# Designing an antibody against a DUF2171 domain-containing protein

Our target was a DUF2171 domain-containing protein from the Terrabacteria group: MFDDETPVAWQAVPRHAPVVASDGTEIGTAESILGDEAEDIFHGVAVKLSDDGKTVEIAAARIKKMTKQHIVTDLTPDDAKVLPLYRAS

We started from this antibody Fv, numbered sequentially along each chain: VH: EVQLVESGGGLVQPGGSLRLSCVASGFTFSNYDMNWVRQAPGKGLEWLSYISPLGTYIYYADSVKGRFTISRDNAKNSMYLQMNSLRAEDTAVYYCVREDLLSHGRLSTWHLASWGQGTLVTVSS VL: DIVMTQSPLSLPVTPGEPASISCRSSQSLLSDIGNLLDWYLQKPGQSPQLLIYLVSNRFSGVPDRFSGSGSGTDFTLKISRVEAEDVGVYYCMQQLDDPTFGQGTRLEIK

Modelled complex:
């Protein structure tokens, strides 16, 4: 999926990158990258859901590919409905 | 060293057209979100347009929608603003702006952090 | 559009004294990832430069005499001791929606 797009490291993901489910359905957009720059550790993405505008956290383990244009997950559309809400503190 | 150099400004009549260019150097241009921001003489700042790294996602301020077109050519490290149907209120300095990903704790977010020197557009009879 | 209102519009300051600039938004800037409010300085004859992002984080190279605070609709930029190099126009900007800027606060040495 999106194999013709240039893959990127988490530090180079574009603003508001579309986040897609395993079937290619857009589930939301990236609002923030979650990571520890000191340790060079990617933890995940804070995603604003298209459905209801809530922000959820998608763990790095569920992210299969990042490109200059997309964040590709292994989530089904149903999985996206039960993701934990992102909390700033 | 990050550099953004705007060009193409000048004097143009109302109803005319002008194309602005921004040439980037010192970084991998194709990795970055880009914006145009303008400032009328003696006035504040107005965001105009955004383009994603590959040009897939493009947004415009209502004030320029339908008249201005943002584009990029990553092979030339360049971004453009085609301005049509120009009006006196379009008189301004136009800035090319790169978004930077900035960290705070575990968060990293995008901000309008790298600005060119600007190019002046004057729309006058 | 979210309207950003700054006060004062003109701020003459004696060198070495503190300065404070207020920014108010027409709606809350609080999102799930924080308050989306940045500060810029435009020195005479120069392009704008980022000073503070996400209310209180100093951008690289910004002296620690600059600090930001606030939440929701009310935000403040403070300079603990104004220096001659701080002269210019200060803008707040929101990024909760399409970016909009305050009208600017001109800081001058008197």
């Amino acid at each position: 999926m999106f194999d013709d797009e240039t893959p990127v490291a988490w530090q180079a993901v574009p603003r508001h990158a579309p986040v897609v489910a395993s079937d290619g359905t857009e589930i939301g957009t990236a609002e923030s990258i979650l990571g520890d720059e000191a340790e060079d550790i990617f933890h995940g993405v804070a995603v604003k859901l298209s459905d209801d505008g809530k922000t959820v956290e998608i763990a790095a383990a569920r992210i299969k590919k990042m490109t200059k244009q997309h964040i590709v997950t292994d989530l089904t559309p149903d999985d996206a409905k039960v993701l934990p809400l992102y909390r700033a503190s | 060293e990050v550099q953004l150099v705007e060009s193409g400004g000048g004097l143009v009549q109302p109803g005319g057209s002008l194309r602005l260019s921004c040439v980037a150097s010192g970084f991998t241009f194709s990795n970055y979100d880009m914006n145009w921001v303008r400032q009328a003489p003696g006035k504040g700042l107005e965001w105009l347009s955004y383009i994603s790294p590959l040009g897939t996602y493009i947004y415009y301020a209502d004030s320029v929608k339908g008249r201005f077109t943002i584009s990029r050519d990553n092979a030339k490290n360049s971004m453009y603003l085609q301005m049509n149907s120009l009006r006196a209120e379009d008189t301004a300095v136009y800035y090319c702006v790169r978004e930077d990903l900035l960290s705070h704790g575990r968060l990293s977010t995008w901000h309008l952090a790298s600005w060119g020197q600007g190019t002046l557009v004057t729309v006058s009879s | 559009d979210i309207v950003m209102t700054q006060s004062p519009l003109s701020l003459p300051v004696t060198p070495g004294e503190p300065a404070s600039i207020s920014c108010r938004s027409s709606q809350s800037l609080l999102s799930d990832i924080g308050n989306l409010l940045d500060w810029y300085l435009q020195k005479p004859g120069q392009s704008p430069q980022l000073l503070i992002y996400l209310v209180s984080n100093r951008f690289s190279g910004v002296p620690d005499r600059f600090s930001g605070s606030g939440s929701g609709t009310d935000f403040t930029l403070k300079i603990s001791r104004v220096e001659a190099e701080d002269v210019g126009v200060y803008y707040c900007m929101q990024q909760l929606d399409d970016p909009t800027f305050g009208q600017g606060t001109r800081l001058e040495i008197k």

Every structure and change in binding that follows was computed by a model, not measured.

## 1. Light 95

The first candidate changed light glutamine 95 to arginine, and predicted affinity decreased. Gln95, in CDR-L3, had rested against the target's Arg15. With arginine there, the complex could not be modelled reliably, so we can only suspect repulsion between the positive charges. The starting design remained the running best.

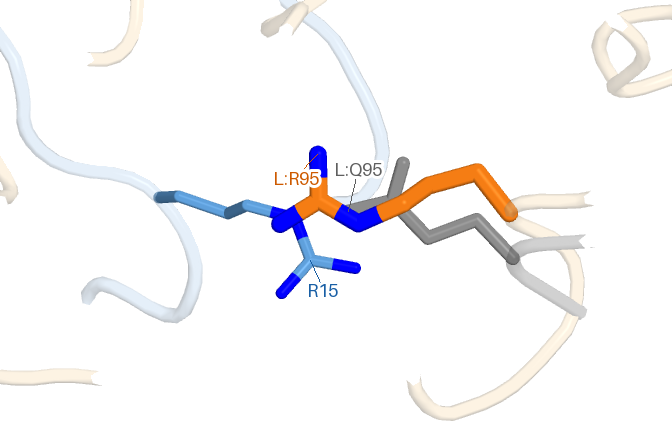
Light glutamine 95 to arginine near target Arg15, with the old side chain gray, the new one orange and target residues blue. Each close-up shows one of several predicted models, with close polar atoms joined by dashes; a bond that most other predictions lack is treated as absent in the text.

## 2. Heavy 33

Heavy aspartate 33 to asparagine was predicted to be damaging, and was dropped. In CDR-H1, Asp33 had lain against target Pro14 and Arg15 and hydrogen-bonded to the Arg15 backbone. Asparagine is similar in shape but uncharged. No dependable structure emerged to show why it fared badly.

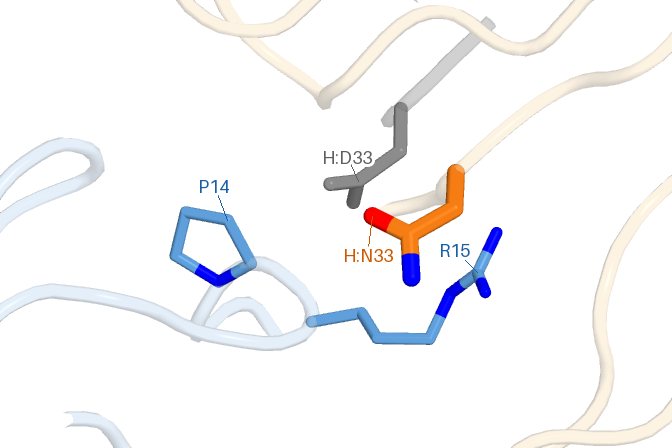
Heavy aspartate 33 to asparagine, with target Pro14 and Arg15.

## 3. Heavy 106

Next came heavy arginine 106 to glycine, which left predicted affinity about level and was not kept. This CDR-H3 position lost its salt bridge to target Glu57 but retained a backbone-to-backbone hydrogen bond with Gly35. Meanwhile, heavy Leu107 gained contact with target Ser32, and light Asp32 formed a backbone bond with target Ala88. Either the salt bridge contributed little, or these gains offset it.

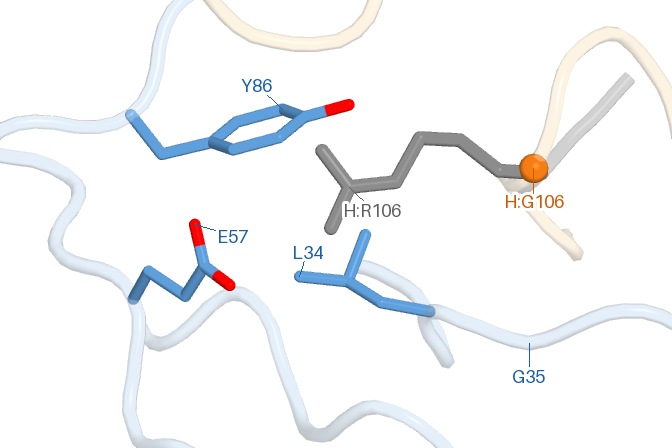
Heavy arginine 106 to glycine, with target Leu34, Gly35, Glu57 and Tyr86.

## 4. Heavy 103 and 113

Heavy serine 103 to methionine, together with heavy alanine 113 to glycine, came out ahead in the prediction. Both sit in CDR-H3. Position 103 traded a hydrogen bond to target Glu37 for packing against it, while 113 made no lasting target contact before or after. Nearby, heavy Leu107 met target Ser32, and heavy Ser108 added a bond to the target's Ile33 backbone. We could not apportion the credit, and both mutations entered the running best.

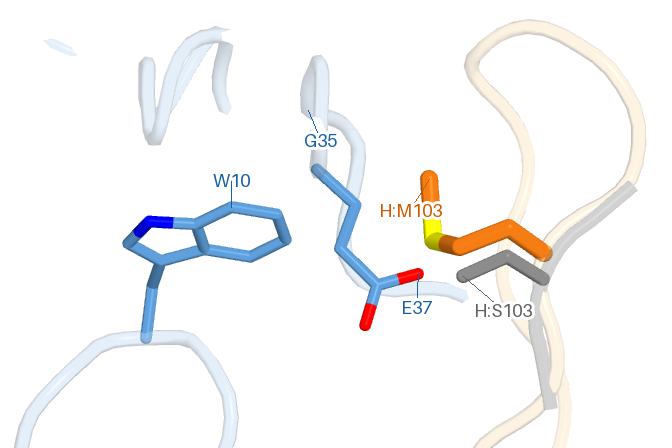
Heavy serine 103 to methionine, with target Trp10, Gly35 and Glu37.

## 5. Heavy 110 and light 32

With heavy tryptophan 110 to tyrosine and light aspartate 32 to asparagine, predicted affinity decreased sharply. Trp110, in CDR-H3, had covered target Pro14, Arg15 and Ile33 and bonded to the Val13 backbone. Asp32, in CDR-L1, had hydrogen-bonded to the backbone and side chain of target Thr55. A smaller ring or a lost charge could each matter, but the modelled complex was too uncertain to say. Neither mutation was kept.

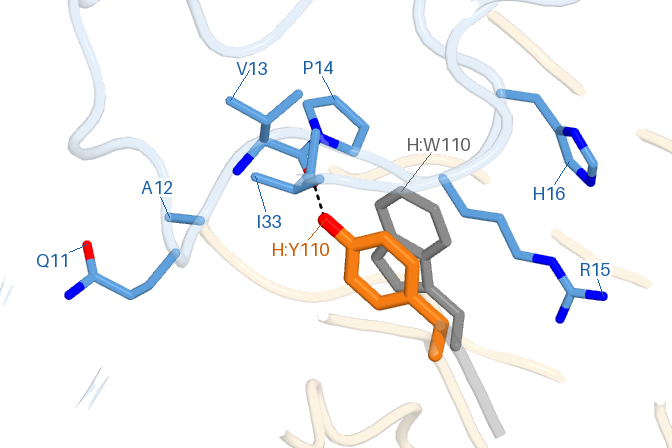
Heavy tryptophan 110 to tyrosine, with target Val13, Pro14, Arg15 and Ile33.

## 6. Heavy 53 and 109

Heavy proline 53 to phenylalanine, paired with heavy threonine 109 to alanine, fell far behind in the prediction and was discarded. Pro53, in CDR-H2, had sat against target Pro14, whereas Thr109, in CDR-H3, only grazed target Glu31. Replacing a compact, rigid proline with a bulky ring might crowd the interface, but we had no trustworthy structure and no test of either mutation alone.

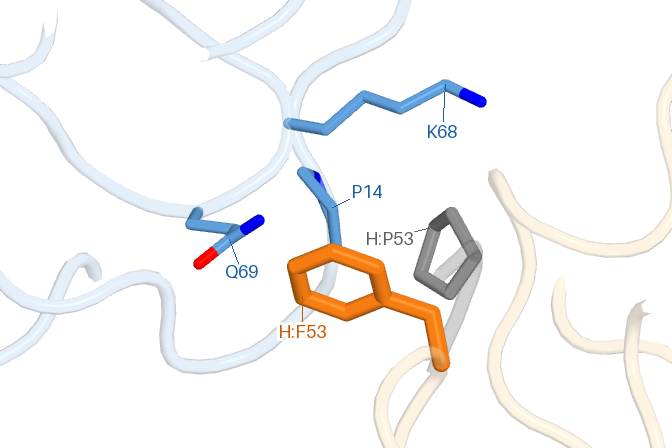
Heavy proline 53 to phenylalanine, with target Pro14, Lys68 and Gln69.

## 7. Heavy 99

Predicted affinity decreased when heavy glutamate 99 went to alanine. The CDR-H3 glutamate had formed a salt bridge with target Arg15. Alanine, short and neutral, had no stable target contact, and heavy Asp33 lost its packing against Arg15 too. That suggests Glu99 both balanced the arginine's charge and helped position it. The glutamate stayed.

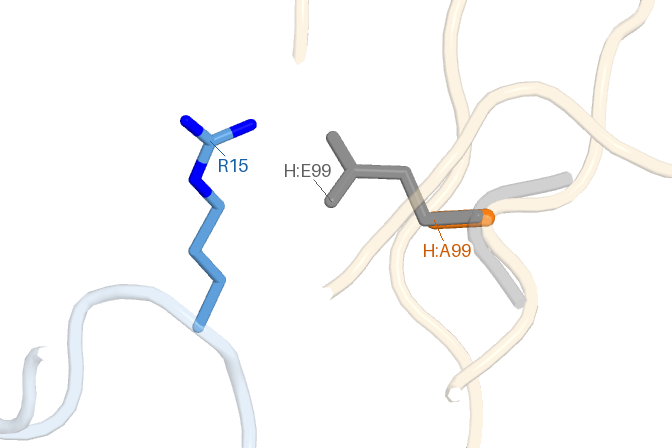
Heavy glutamate 99 to alanine, with target Arg15.

## 8. Heavy 50 and 56

Heavy tyrosine 50 to glutamate and heavy threonine 56 to lysine, both in CDR-H2, were predicted to be tolerated together. Tyr50 had only brushed target Arg15, and glutamate instead hydrogen-bonded to His16. Lys56 still leaned on target Gln69 but lacked the threonine's hydrogen bond to it. The gain and loss may have cancelled, and the running best stood.

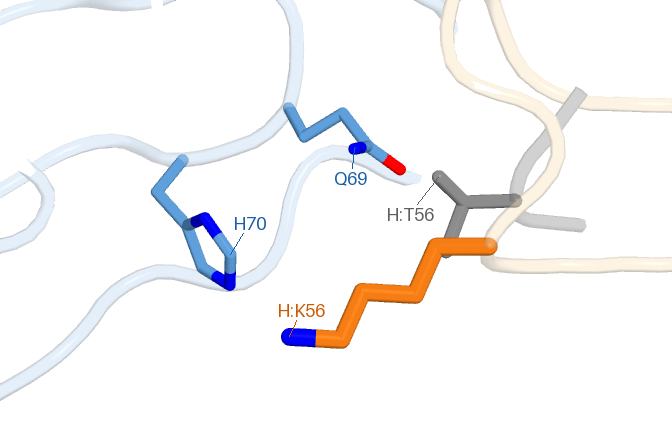
Heavy threonine 56 to lysine, with target Gln69 and His70.

## 9. Heavy 50 and 57

Changing heavy tyrosine 50 to glutamine and heavy tyrosine 57 to phenylalanine made little difference to the prediction. Gln50 made only glancing contact with target Arg15 and His16. Phe57, also in CDR-H2, lay against target Pro18 as the tyrosine had, suggesting that the ring was enough for that contact. Neither was carried forward.

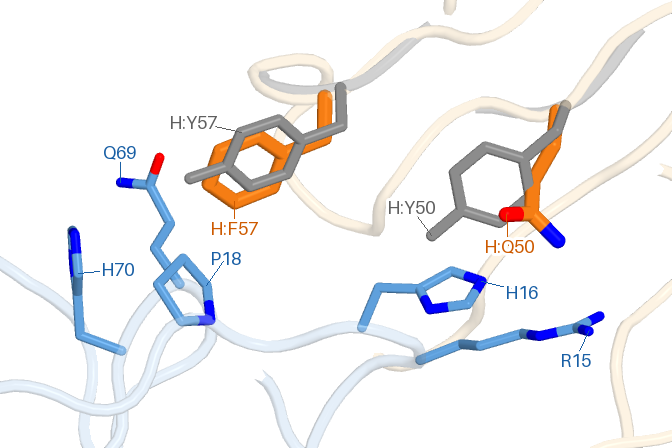
Heavy tyrosine 57 to phenylalanine and tyrosine 50 to glutamine, with target Arg15, His16 and Pro18.

## 10. Heavy 31 and 108

Heavy asparagine 31 to serine with heavy serine 108 to methionine came out behind in the prediction. In CDR-H1, the shorter Ser31 largely withdrew from target Ala12. In CDR-H3, Met108 reached target Trp10, Ile33 and Glu37 and kept the backbone pairing with Ile33, but lost the serine's other hydrogen bonds to Ser32 and Ile33. Heavy Trp110 gained contact with target Ser32. Losses at either mutated site might have outweighed the added packing, and the pair was dropped.

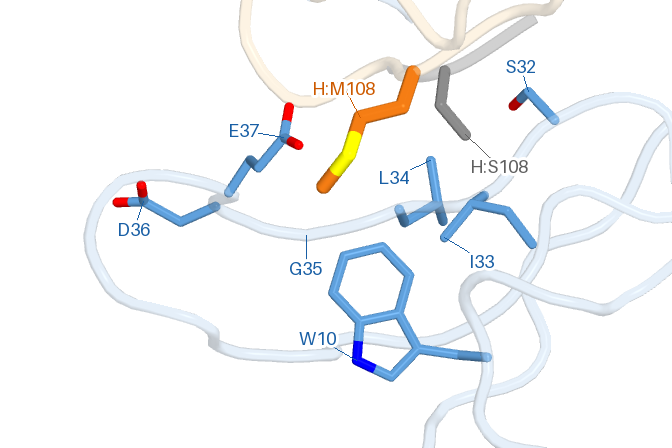
Heavy serine 108 to methionine, with target Trp10, Ser32, Ile33 and Glu37.

## 11. Heavy 30 and 50

Heavy serine 30 to glycine plus heavy tyrosine 50 to alanine was roughly neutral in the prediction. Position 30, in CDR-H1, gave up its hydrogen bonds to target Lys68. Ala50 no longer held any target contact, while heavy Glu99 gained packing against target Arg15. Neither original side chain seemed essential, but the running best was unchanged.

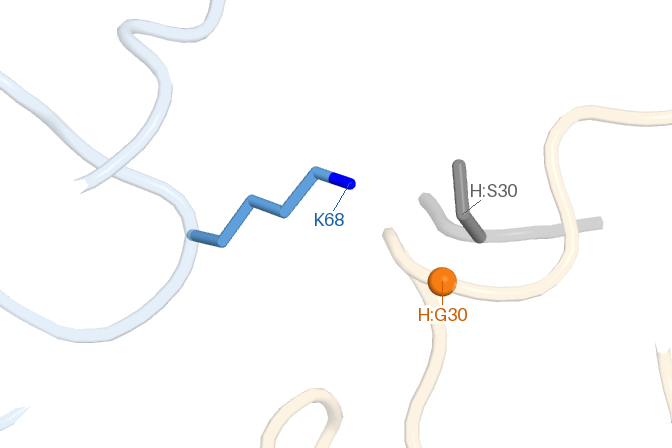
Heavy serine 30 to glycine, with target Lys68.

## 12. Heavy 33

Heavy aspartate 33 to threonine was predicted to be tolerated, though it was not adopted. Threonine only skimmed target Pro14 and Arg15, without the bond to the Arg15 backbone. Heavy Pro53 gained contact with target Lys68, and heavy Leu107 left target Ser32. Since threonine is also uncharged, lost charge alone seems not to explain the earlier asparagine result, and the contacts did not settle it.

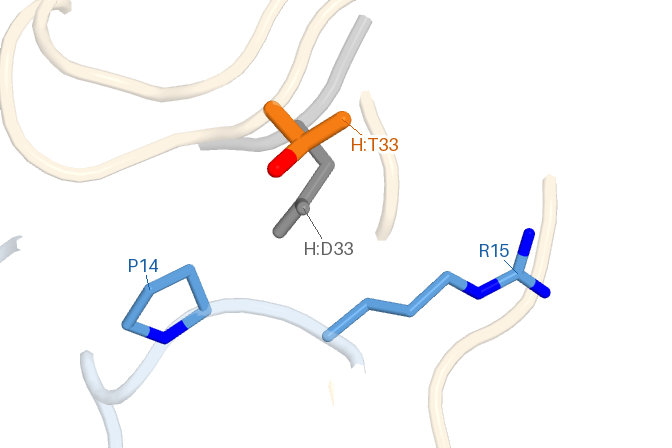
Heavy aspartate 33 to threonine, with target Pro14 and Arg15.

## 13. Heavy 108

For heavy serine 108 to isoleucine, predicted affinity increased. Isoleucine gave up the serine hydroxyl's bond but nestled against target Trp10, Ile33 and Gly35, while its backbone stayed bonded to Ser32 and Ile33. Its branched, hydrophobic side chain suits an extended backbone, and may have filled this patch without disturbing the bond to Ser32 that methionine lost.

Elsewhere on the heavy chain, Tyr57, Glu99 and Leu107 gained contacts with target Gln69, Arg15 and Tyr86 respectively, while Asp33 lost packing against Arg15 and Leu107 left Ser32. This candidate became the running best.

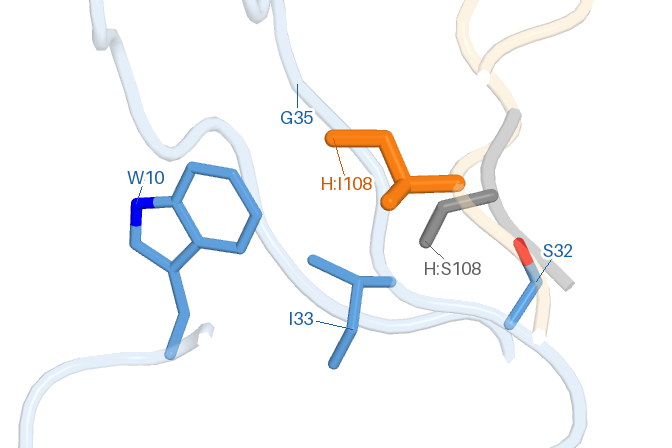
Heavy serine 108 to isoleucine, with target Trp10, Ser32, Ile33 and Gly35.

## 14. Heavy 106 and light 32

Heavy arginine 106 to tryptophan, combined with light aspartate 32 to serine, was predicted to be severely damaging. Trp106 kept the backbone bond to target Gly35 but exchanged the Glu57 salt bridge for contact with His43. Ser32 still bonded to target Thr55, though no longer to its backbone. Glycine at 106 had managed without the salt bridge, so tryptophan's bulk or the light-chain mutation seemed likelier causes. Both mutations were set aside.

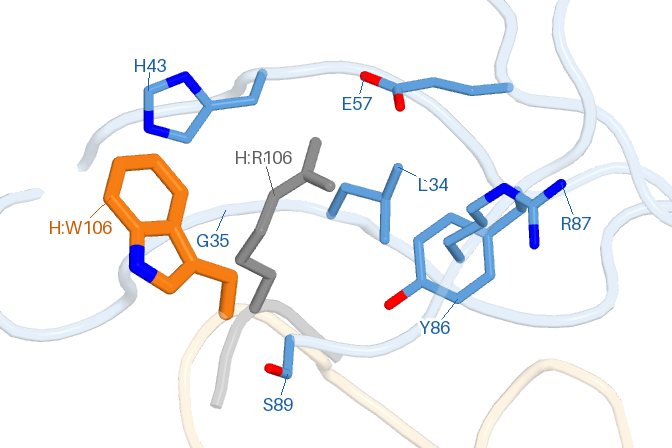
Heavy arginine 106 to tryptophan, with target Gly35, His43 and Glu57.

## 15. Light 32

On its own, light aspartate 32 to asparagine decreased predicted affinity. Asparagine still touched and bonded to target Thr55, but its backbone partner switched from Thr55 to Gly53, and light Ile33 lost contact with target Ser32. Like serine, it missed the Thr55 backbone, which a carboxylate may engage better. Asp32 stayed, and its replacement may have contributed to both earlier paired losses.

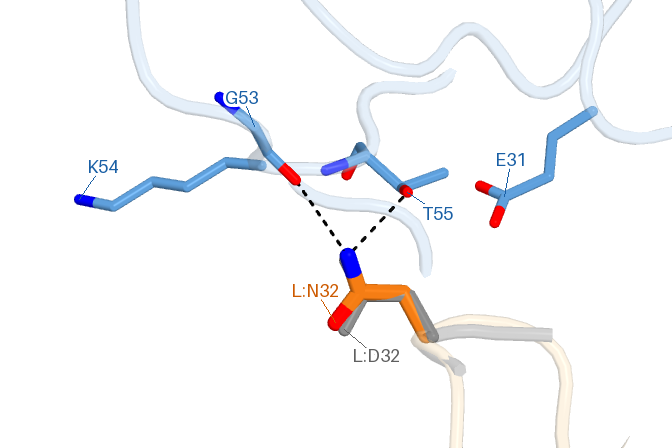
Light aspartate 32 to asparagine, with target Gly53, Lys54 and Thr55.

## 16. Heavy 103

Returning heavy methionine 103 to serine was predicted to be strongly advantageous. Serine restored the hydrogen bond to target Glu37 while still packing against it, and a hydroxyl plausibly suits that carboxylate better than a greasy chain. Heavy Asp33 regained packing against target Arg15 and heavy Leu101 reached Trp10, although heavy Trp110 lost its bond to Val13.

This became the running best. The gain in candidate 4 may therefore have come from Gly113, or methionine's effect may have depended on whether position 108 held serine or isoleucine.

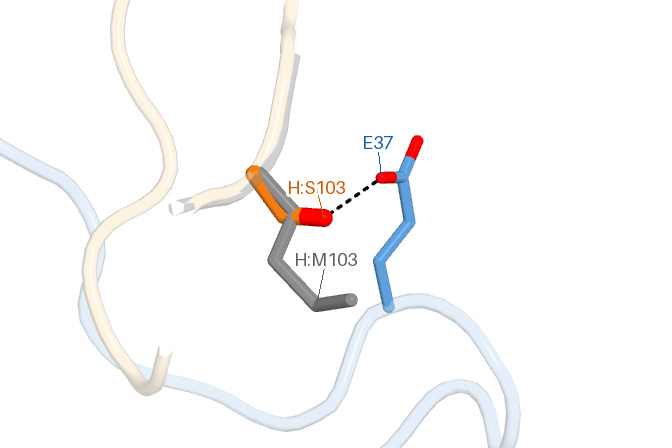
Heavy methionine 103 to serine, with target Glu37.

## 17. Light 95

Light glutamine 95 to leucine left predicted affinity essentially unchanged and was not kept. By now the glutamine only grazed target Arg15, and leucine made no persistent contact. The earlier trouble with arginine thus probably reflected its charge or length more than the loss of glutamine.

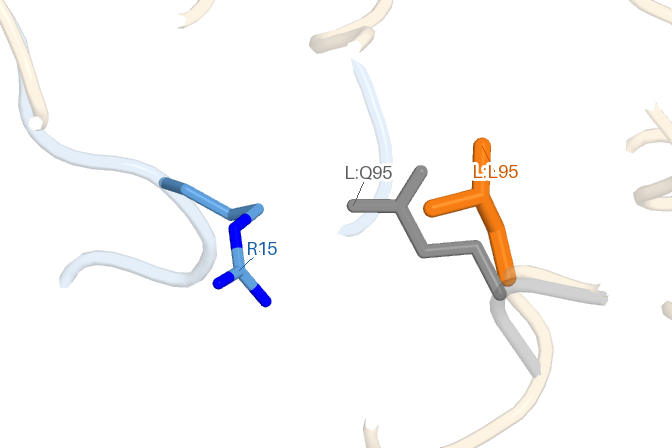
Light glutamine 95 to leucine, with target Arg15.

## 18. Heavy 102

Heavy leucine 102 to arginine came out far behind in the prediction and was rejected. This CDR-H3 leucine had scarcely reached target Glu37, and arginine formed no salt bridge or other lasting target contact. Heavy Asp33 lost packing against target Arg15, and heavy Thr109 against target Ser32. Perhaps the loop was disturbed, but the direct contacts did not explain so large a drop.

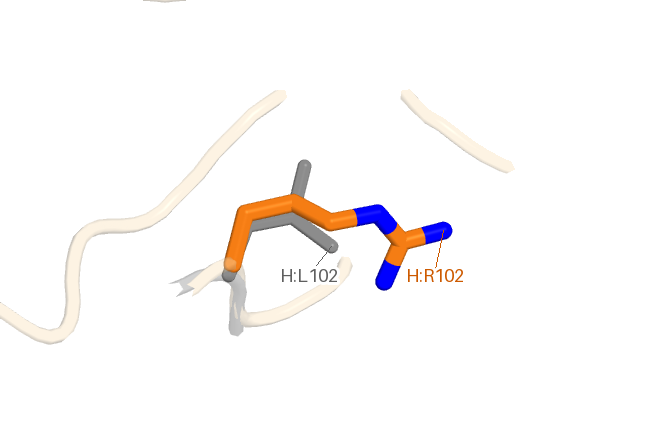
Heavy leucine 102 to arginine, with no target residue close enough to be drawn.

## What the predictions favor

The best design overall was candidate 16: VH: EVQLVESGGGLVQPGGSLRLSCVASGFTFSNYDMNWVRQAPGKGLEWLSYISPLGTYIYYADSVKGRFTISRDNAKNSMYLQMNSLRAEDTAVYYCVREDLLSHGRLITWHLGSWGQGTLVTVSS VL: DIVMTQSPLSLPVTPGEPASISCRSSQSLLSDIGNLLDWYLQKPGQSPQLLIYLVSNRFSGVPDRFSGSGSGTDFTLKISRVEAEDVGVYYCMQQLDDPTFGQGTRLEIK

It differed from the start by heavy serine 108 to isoleucine and heavy alanine 113 to glycine. Its predicted affinity was far higher, and its interface was modelled with confidence.

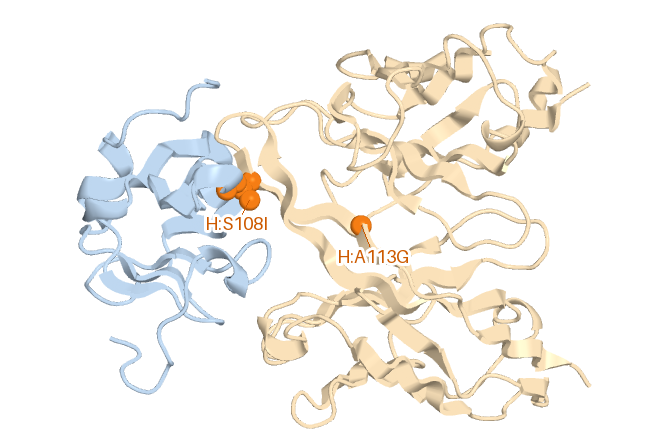
The whole final complex, with the target pale blue, the antibody pale orange and side chains that differ from the start as orange spheres.

So what did this target want? The predictions favored a CDR-H3 whose backbone paired with the target strand from Ser32 to Gly35, with a branched hydrophobic side chain at heavy 108 against Trp10 and Ile33. Alongside that isoleucine, they preferred a small hydroxyl at heavy 103, facing Glu37. They also favored acids at heavy 99, for Arg15, and light 32, for Thr55. Heavy Trp110 and Pro53, both against target Pro14, looked worth keeping, although each was changed only in a pair. Heavy Gly113 was never tested alone.

There appeared to be more freedom at heavy 30, 50, 56 and 57, and threonine at heavy 33, glycine at heavy 106 and leucine at light 95 were tolerated. The predictions argued against arginine at light 95 or heavy 102, asparagine at heavy 33 or light 32, alanine at heavy 99 and, less certainly, bulky aromatic rings at heavy 53 or 106.